# Design review of a minibinder against a Sessilibacter corallicola glutaredoxin

The target was a glutaredoxin family protein from Sessilibacter corallicola, possibly a single domain of it.

Target sequence: MSGNKQLILFTTVGCTLCNKAKIELWPVLSEFGLTLVEYDIIDSEVLTPLLATRIPAIALNSNLLDAHYLDDLVDSLPVNQSSELTPETPKIPPQLAEQMMCWPFATADVSAWIKSLKSL

Starting binder sequence: GNYIIVFKKLKKNLFKAYVYDENGNEDVYYQILIFVSRGKIYVKPDEGPISPSIMKELAKEIIKRRKELLSQ

Co-folded model of the target and the binder:
């Protein structure tokens, strides 16, 4: 017997698109027997700079919330990021990007994405 | 045109900026999420990209309020 799988929604308070994303995700949760876990990215000093401009975003892999994984990820980021008000977002490492789907997405897109995660 | 920009604190390190036309009589033109993290400010339009002129006005307001935004 396996435990319940979790779909993580990266969000924040006041995110209008994140509410729209939840509407698209509801049928996917039922289809795959998933529990939705909403994570407010403002609670993570690592995730805020990476995801602030990319929410709503989803992941089926809970290791993104693992403190040790996030520490290792931060150590791999370029050190020369600007300290001024910046219009550009830090680049997400390809390995992390492959575990995530960022808005926009519809129900069918998410269903196909989840099915693909095991086949490659 | 000129715009009125109102900041509302949603929680520590998280604000929302509301952009109205100069008269303030119309619906909100844009809503923008503002994140503060490790001395930096990140800006996300809540419903898609905003025009360069509005981004320029928002940047001026953020600069004006920088100490307030970073010190809460």
């Amino acid at each position: 017997m396996s435990g319940n799988k979790q779909l993580i929604l990266f969000t924040t308070v006041g995110c209008t698109l994140c509410n729209k994303a939840k509407i698209e995700l509801w049928p996917v949760l039922s289809e795959f027997g998933l529990t939705l876990v909403e994570y407010d990215i403002i609670d993570s000093e690592v995730l805020t700079p990476l995801l602030a401009t990319r929410i709503p975003a989803i992941a089926l892999n809970s290791n993104l919330l693992d403190a040790h994984y996030l520490d290792d990820l931060v150590d791999s980021l370029p050190v020369n990021q600007s300290s001024e008000l910046t219009p550009e977002t830090p680049k997400i490492p390809p390995q992390l990007a492959e575990q995530m789907m960022c808005w926009p997405f519809a129900t069918a897109d998410v269903s196909a994405w989840i099915k693909s995660l095991k086949s490659l | 045109g000129n715009y009125i920009i109102v900041f509302k604190k949603l929680k520590k390190n998280l604000f929302k900026a509301y952009v109205y036309d100069e008269n303030g009589n119309e619906d909100v033109y844009y809503q923008i999420l503002i994140f503060v993290s490790r001395g930096k400010i990140y800006v996300k339009p809540d419903e898609g990209p905003i025009s360069p002129s509005i981004m320029k006005e928002l940047a001026k307001e953020i600069i004006k309020r920088r100490k307030e935004l970073l010190s809460q």

All structures and binding outcomes described here were computed, and none was measured in an experiment.

Step 1. Ser37→Phe changed a residue on the binder's third strand that rested against target Thr48. The mutation was predicted to destabilize the complex relative to the starting design, which remained the baseline. The ring reached target Glu45 and Pro49 as well as Thr48, but binder Asn13, Arg38 and Lys44 each lost a packing contact. Extra nonpolar surface alone apparently did not repay those losses.

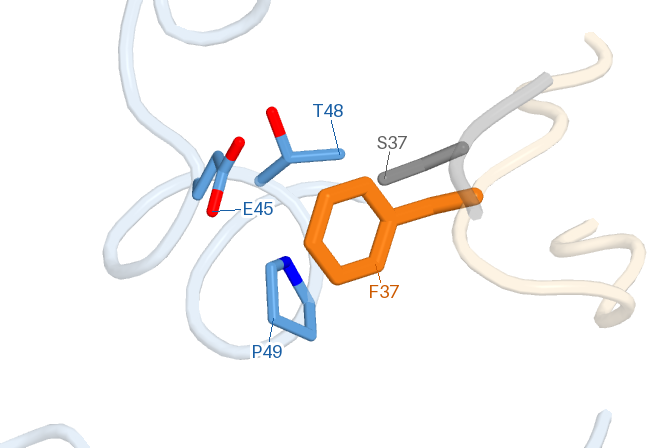
Ser37→Phe beside target Glu45, Thr48 and Pro49, with the old side chain in gray, the new one in orange and target residues in blue. These views use one predicted model apiece and draw its polar contacts as dashes; some don't hold up in repeat predictions, and the text doesn't count them.

Step 2. Asp46→Glu lengthened a binder loop residue that packed against target Cys15 and Thr16 and hydrogen-bonded to both the backbone and side chain of Thr16. A less stable complex was predicted, and Asp46 stayed. Glutamate kept the packing and the backbone bond but lost the bond to the threonine side chain. With the charge unchanged, the extra methylene probably carried the carboxylate out of position.

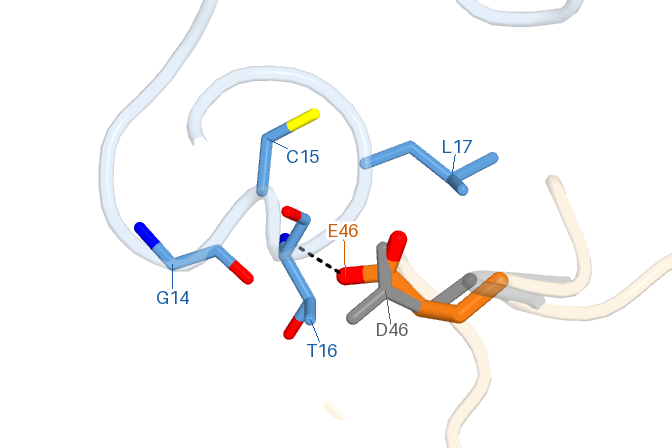
Asp46→Glu with target Gly14, Cys15, Thr16 and Leu17.

Step 3. Lys16→Gly removed a side chain on the binder's second strand that hydrogen-bonded to the backbone of target Gly14. This was predicted to destabilize the complex and was dropped. Glycine made no lasting contact, although binder Gln31 took up a bond to Gly14. That replacement may have been inadequate, and glycine's flexibility may also have loosened the strand.

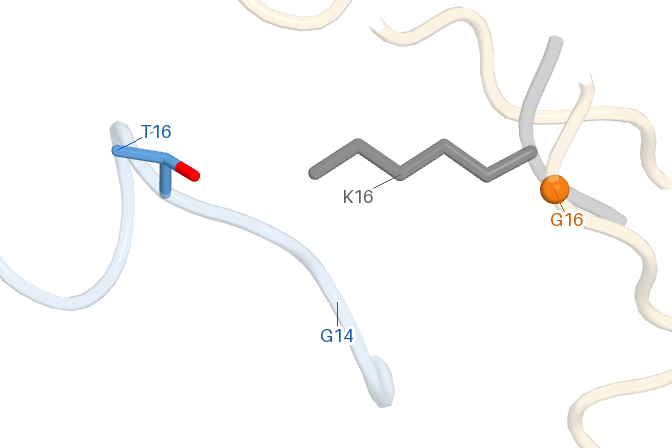
Lys16→Gly near target Gly14 and Thr16.

Step 4. Tyr42→Trp enlarged an aromatic residue on the binder's fourth strand that lay against target Pro49 and Ala52. The prediction was again one of destabilization, so the baseline held. Tryptophan retained Pro49 but exchanged Ala52 for target Pro87, while binder Arg38 lost target Glu45. The smaller tyrosine ring seemed the better fit beside Ala52.

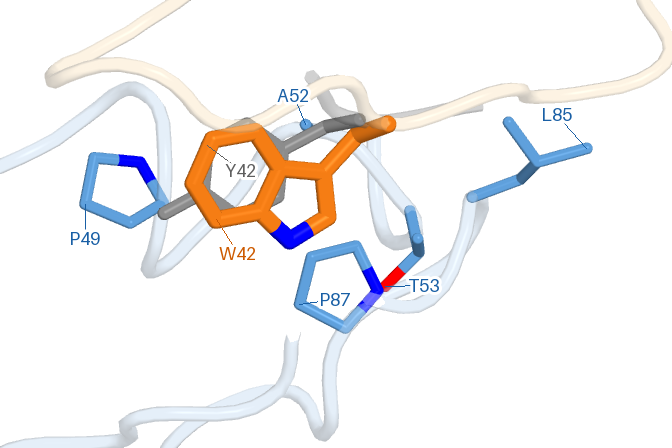
Tyr42→Trp among target Pro49, Ala52, Thr53, Leu85 and Pro87.

Step 5. Leu33→Tyr replaced a residue on the binder's third strand that packed against target Thr12 and Cys15. It was predicted to destabilize the complex severely and was discarded. No reliable binding arrangement emerged, so new contacts could not be assigned. A long, rigid ring may not have fitted where leucine met the target loop.

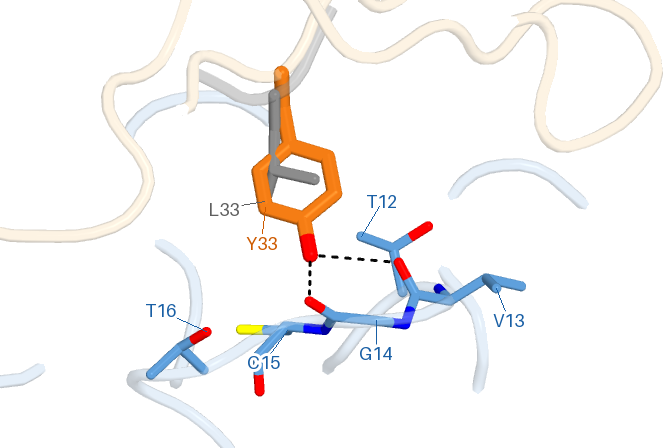
Leu33→Tyr beside target Thr12, Val13, Gly14, Cys15 and Thr16.

Step 6. Leu33→Pro altered the same binder contact with target Thr12 and Cys15. Here too the predicted destabilization was large, and leucine was retained. The binder's placement was again uncertain. Proline lacks a backbone NH and suits strands poorly, so it may have distorted the sheet as well as giving up leucine's reach.

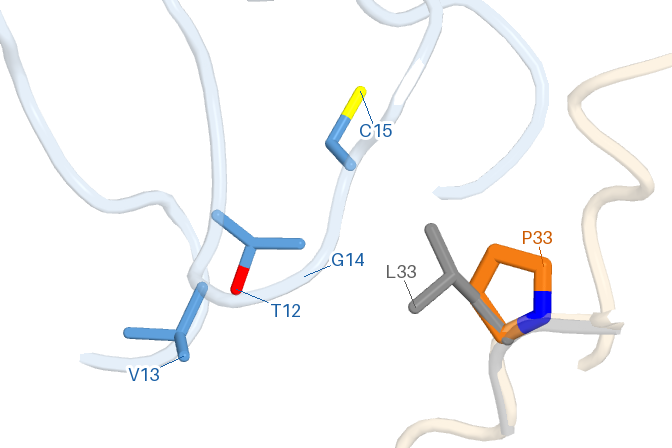
Leu33→Pro, with the variant laid onto the earlier design's pose, near target Thr12, Val13, Gly14 and Cys15.

Step 7. Ser37→Trp returned to the binder serine that touched target Thr48. The mutation was predicted to stabilize the complex and became part of the baseline. Tryptophan packed against target Thr48 and Pro49 and hydrogen-bonded to the backbone and side chain of Glu45, while binder Tyr42 gained target Thr53. Phenylalanine had covered similar ground, and both variants cost binder Asn13 and Arg38 their packing. The indole NH, a donor that phenylalanine lacks, therefore probably made much of the difference.

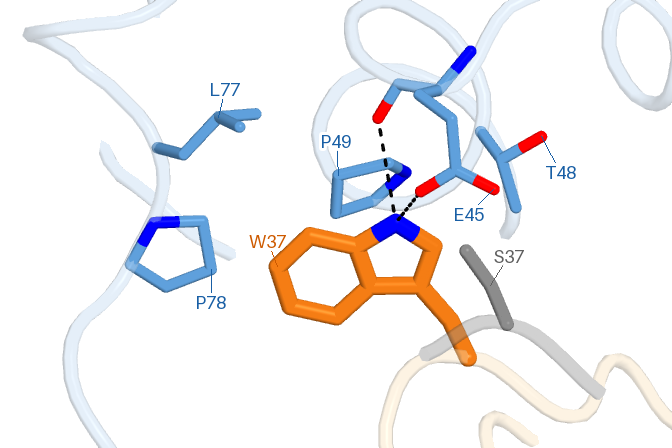
Ser37→Trp with target Glu45, Thr48, Pro49, Leu77 and Pro78.

Step 8. Asn13→Tyr changed a residue in the loop between the binder's first two strands, which by then only grazed target Ile42. Strong destabilization was predicted, leaving the baseline as it was. Tyrosine made no closer contact, and binder Trp37 lost its bond to the side chain of target Glu45. The contacts did not explain so large an effect, though the turn may have needed a small polar residue.

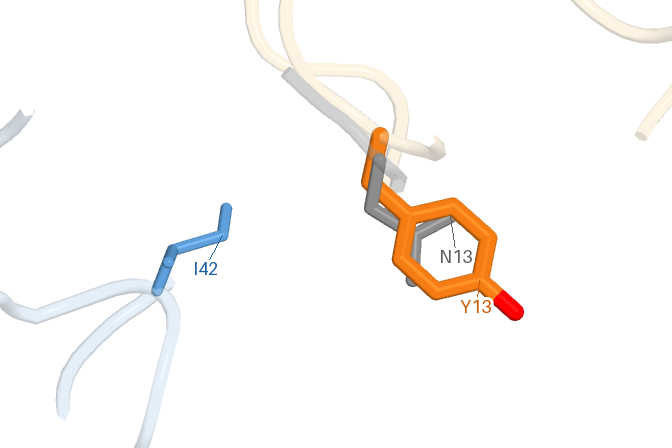
Asn13→Tyr next to target Ile42.

Step 9. Val43→Ser put a small polar residue on the binder's fourth strand, where valine had brushed target Thr53 and Leu85. The complex was predicted to become more stable, and Ser43 was carried forward with Trp37. Serine only skimmed Thr53. Binder Leu14 regained its packing on target Val13, while binder Lys40 lost target Asn80 and binder Lys44 lost its bond to the backbone of target Ile55. These mixed changes offered no clear reason for the gain.

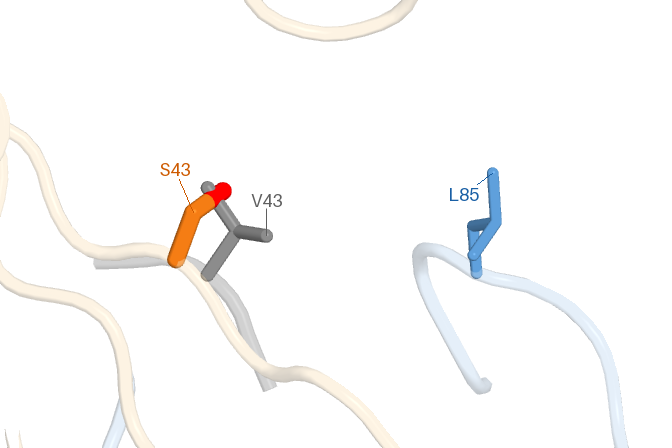
Val43→Ser near target Leu85.

Step 10. Ala59→Val enlarged a residue in the binder's helix that had no persistent contact with the target. This was predicted to stabilize the complex, and Val59 joined the baseline. Valine itself touched target Thr86 only lightly. However, binder Ile41 formed a backbone-to-backbone hydrogen bond with target Leu85, binder Gln31 bonded to target Thr16, and binder Lys44 recovered its bond to target Ile55. The benefit was probably indirect, perhaps through altered packing of the helix against the binder's sheet.

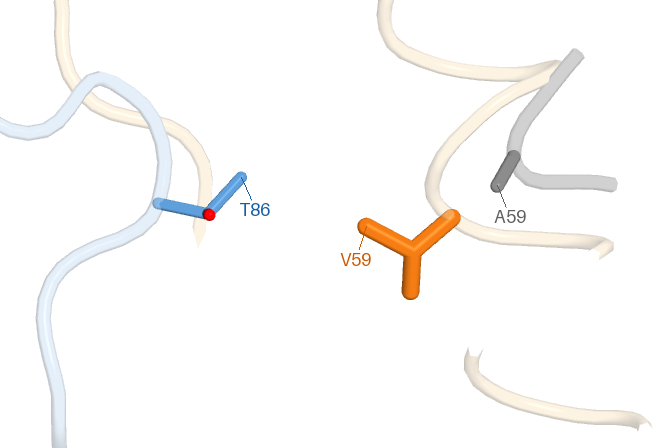
Ala59→Val near target Thr86.

Step 11. Asn13→Asp introduced a negative charge at the binder loop position that grazed target Ile42. Predicted stability was essentially unchanged, and the baseline kept asparagine. Aspartate made the same faint contact, while binder Leu14 gained target Ile42 and binder Leu33 lost target Thr12. Taken with the tyrosine result, this suggested that size or turn geometry mattered more here than charge.

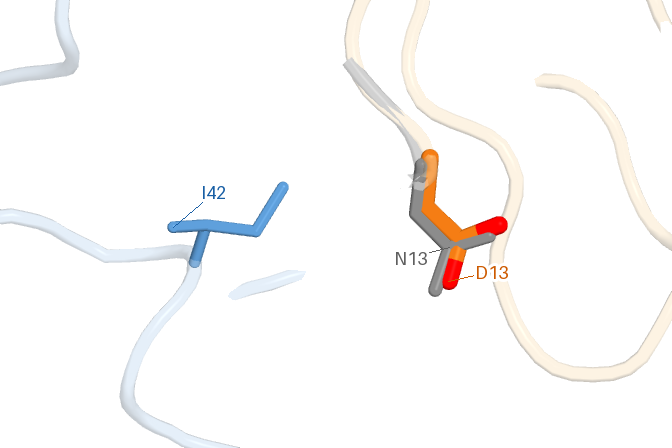
Asn13→Asp next to target Ile42.

Step 12. Leu14→Phe changed a residue on the binder's second strand that packed against target Thr12 and Val13. A large predicted destabilization ruled it out. The ring kept Thr12 and reached target Ile42, Thr48 and Ala52, but left Val13. Binder Leu10 also lost Val13, and binder Leu33 and Phe35 both lost Thr12. The new ring had probably intruded on the patch served by Phe35 and disturbed the neighboring hydrophobic contacts.

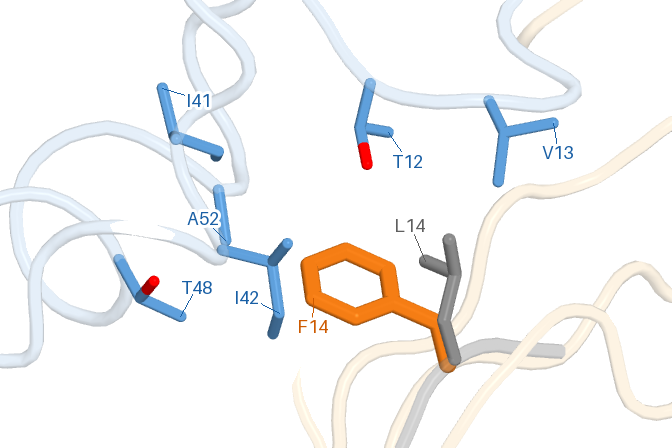
Leu14→Phe among target Thr12, Val13, Ile41, Ile42, Thr48 and Ala52.

Step 13. Trp37→Thr shrank the binder residue that bonded to target Glu45 and covered Thr48 and Pro49. It was predicted to destabilize the complex and was not adopted. Threonine touched only Thr48, and binder Gln31, Phe35 and Tyr42 each lost a contact. Although it carried a hydrogen-bond donor, threonine was presumably too short to bridge Glu45 and Pro49.

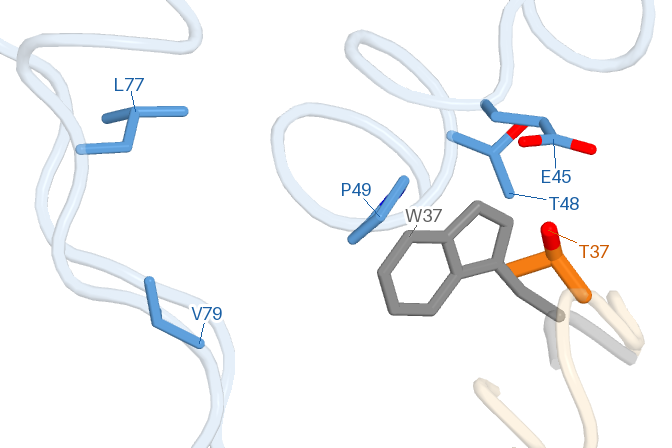
Trp37→Thr with target Glu45, Thr48, Pro49, Leu77 and Val79.

Step 14. Trp37→Val placed a small nonpolar residue at the same binder site facing target Glu45, Thr48 and Pro49. The predicted complex was less stable than the baseline, so tryptophan remained. Valine packed against Glu45 and Thr48 but neither formed the hydrogen bonds nor reached Pro49. The series suggested that this site needed a broad ring and a donor together.

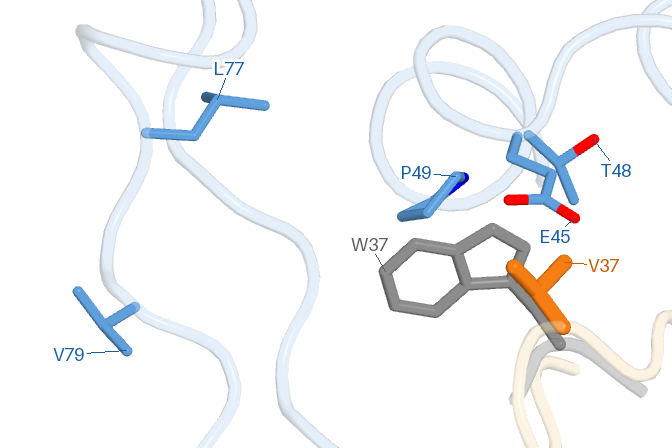
Trp37→Val with target Glu45, Thr48, Pro49, Leu77 and Val79.

Step 15. Lys40→Arg changed a residue on the binder's fourth strand that hydrogen-bonded to the backbone at target Ser82 and Glu84 and packed against Pro87. Although it preserved the charge, it was predicted to destabilize the complex and was set aside. Arginine kept Pro87 but shifted to target Pro78 and the backbone of Asn80. Lysine's compact amino group probably fitted the loop's carbonyls better than the flat guanidinium did.

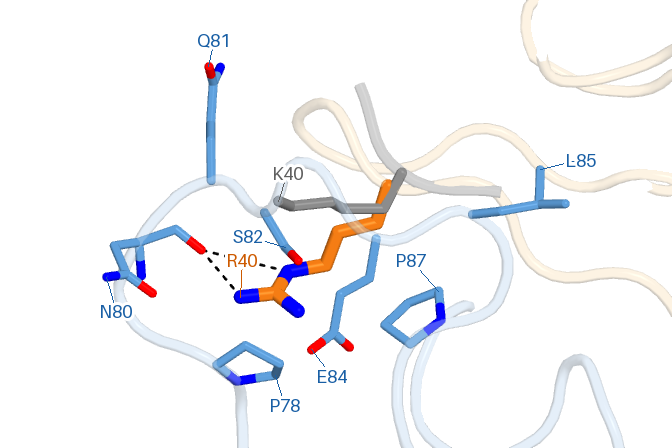
Lys40→Arg beside target Pro78, Asn80, Gln81, Ser82, Glu84, Leu85 and Pro87.

Step 16. Gly39→Leu added a side chain in the turn between the binder's third and fourth strands, where glycine had made slight contact with target Leu85. The mutation was predicted to destabilize the complex greatly, and glycine stayed. Leucine merely brushed target Asn80, while binder Leu10, Gln31 and Leu33 lost contacts with target Val13, Thr16 and Thr12, respectively. Such distant losses suggested a shift of the whole binder, possibly because the turn required backbone angles that favor glycine.

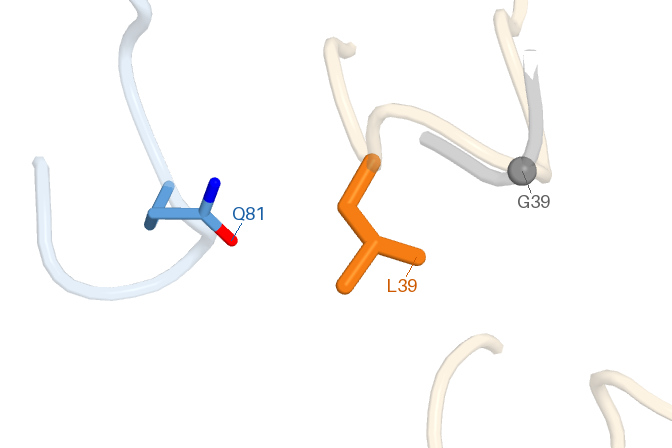
Gly39→Leu near target Gln81, with the old binder laid onto the new pose.

Step 17. Glu47→Ile replaced a binder loop residue that held target Lys20 through a salt bridge and a hydrogen bond from its own backbone. Destabilization was predicted, and the baseline stood. Isoleucine packed against target Thr16 but made neither link to Lys20. Its modest nonpolar contact was probably a poor exchange for the charge pair.

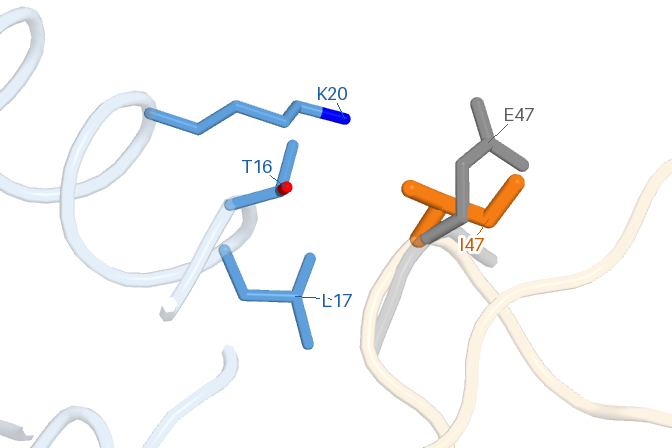
Glu47→Ile with target Thr16, Leu17 and Lys20.

Step 18. Lys16→Trp changed the binder lysine that now bonded to target Thr16 as well as to the backbone of Gly14. It was predicted to destabilize the complex sharply and was rejected. The binder could no longer be placed with confidence. Since glycine had also fared poorly, the position likely needed a slender, flexible donor, and the bulky indole may additionally have crowded the target loop.

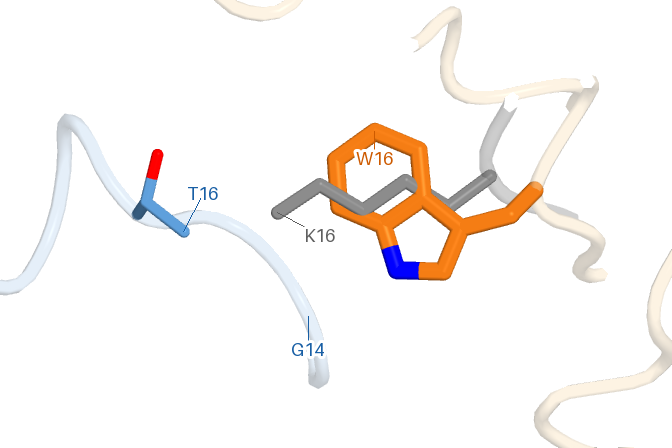
Lys16→Trp near target Gly14 and Thr16.

The best design overall was the baseline reached at step 10, carrying Ser37→Trp, Val43→Ser and Ala59→Val. It was predicted to form a far more stable complex than the starting design, and its interface was modelled with confidence.

Final binder sequence: GNYIIVFKKLKKNLFKAYVYDENGNEDVYYQILIFVWRGKIYSKPDEGPISPSIMKELVKEIIKRRKELLSQ

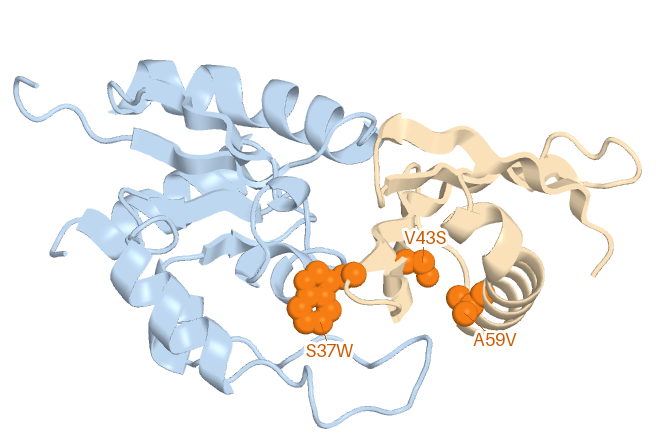
The whole final complex, with the target in pale blue, the binder in pale orange and the side chains that differ from the start as orange spheres.

The predictions favored a binder with closely fitted nonpolar side chains surrounded by well-placed polar ones. Along target Thr12 to Cys15, they favored leucine at binder positions 14 and 33. Binder Phe35, which was never varied, covered the adjoining patch of target Thr12, Ile41, Ile42, Thr48, Ala52 and Ile55. Beside it, target Glu45, Thr48 and Pro49 were best served by binder Trp37, a broad ring with a donor, while binder Tyr42 suited target Pro49 and Ala52 better than tryptophan did.

Among polar contacts, the predictions favored a flexible donor at binder Lys16 for target Gly14 and Thr16, a short carboxylate at binder Asp46 for target Thr16, and an acid at binder Glu47 for target Lys20. On the target's Ser82 to Pro87 loop, they favored binder Lys40, with binder Ile41 pairing backbone to backbone with target Leu85. Binder Ser43 and Val59 were also preferred, apparently for indirect reasons.

The predictions argued most strongly against the aromatics tried at binder positions 13, 14, 16 and 33, proline at 33, and leucine in place of Gly39. They also disfavored the charge-preserving swaps at binder positions 40 and 46, where side-chain length and shape appeared to matter even with the charge matched.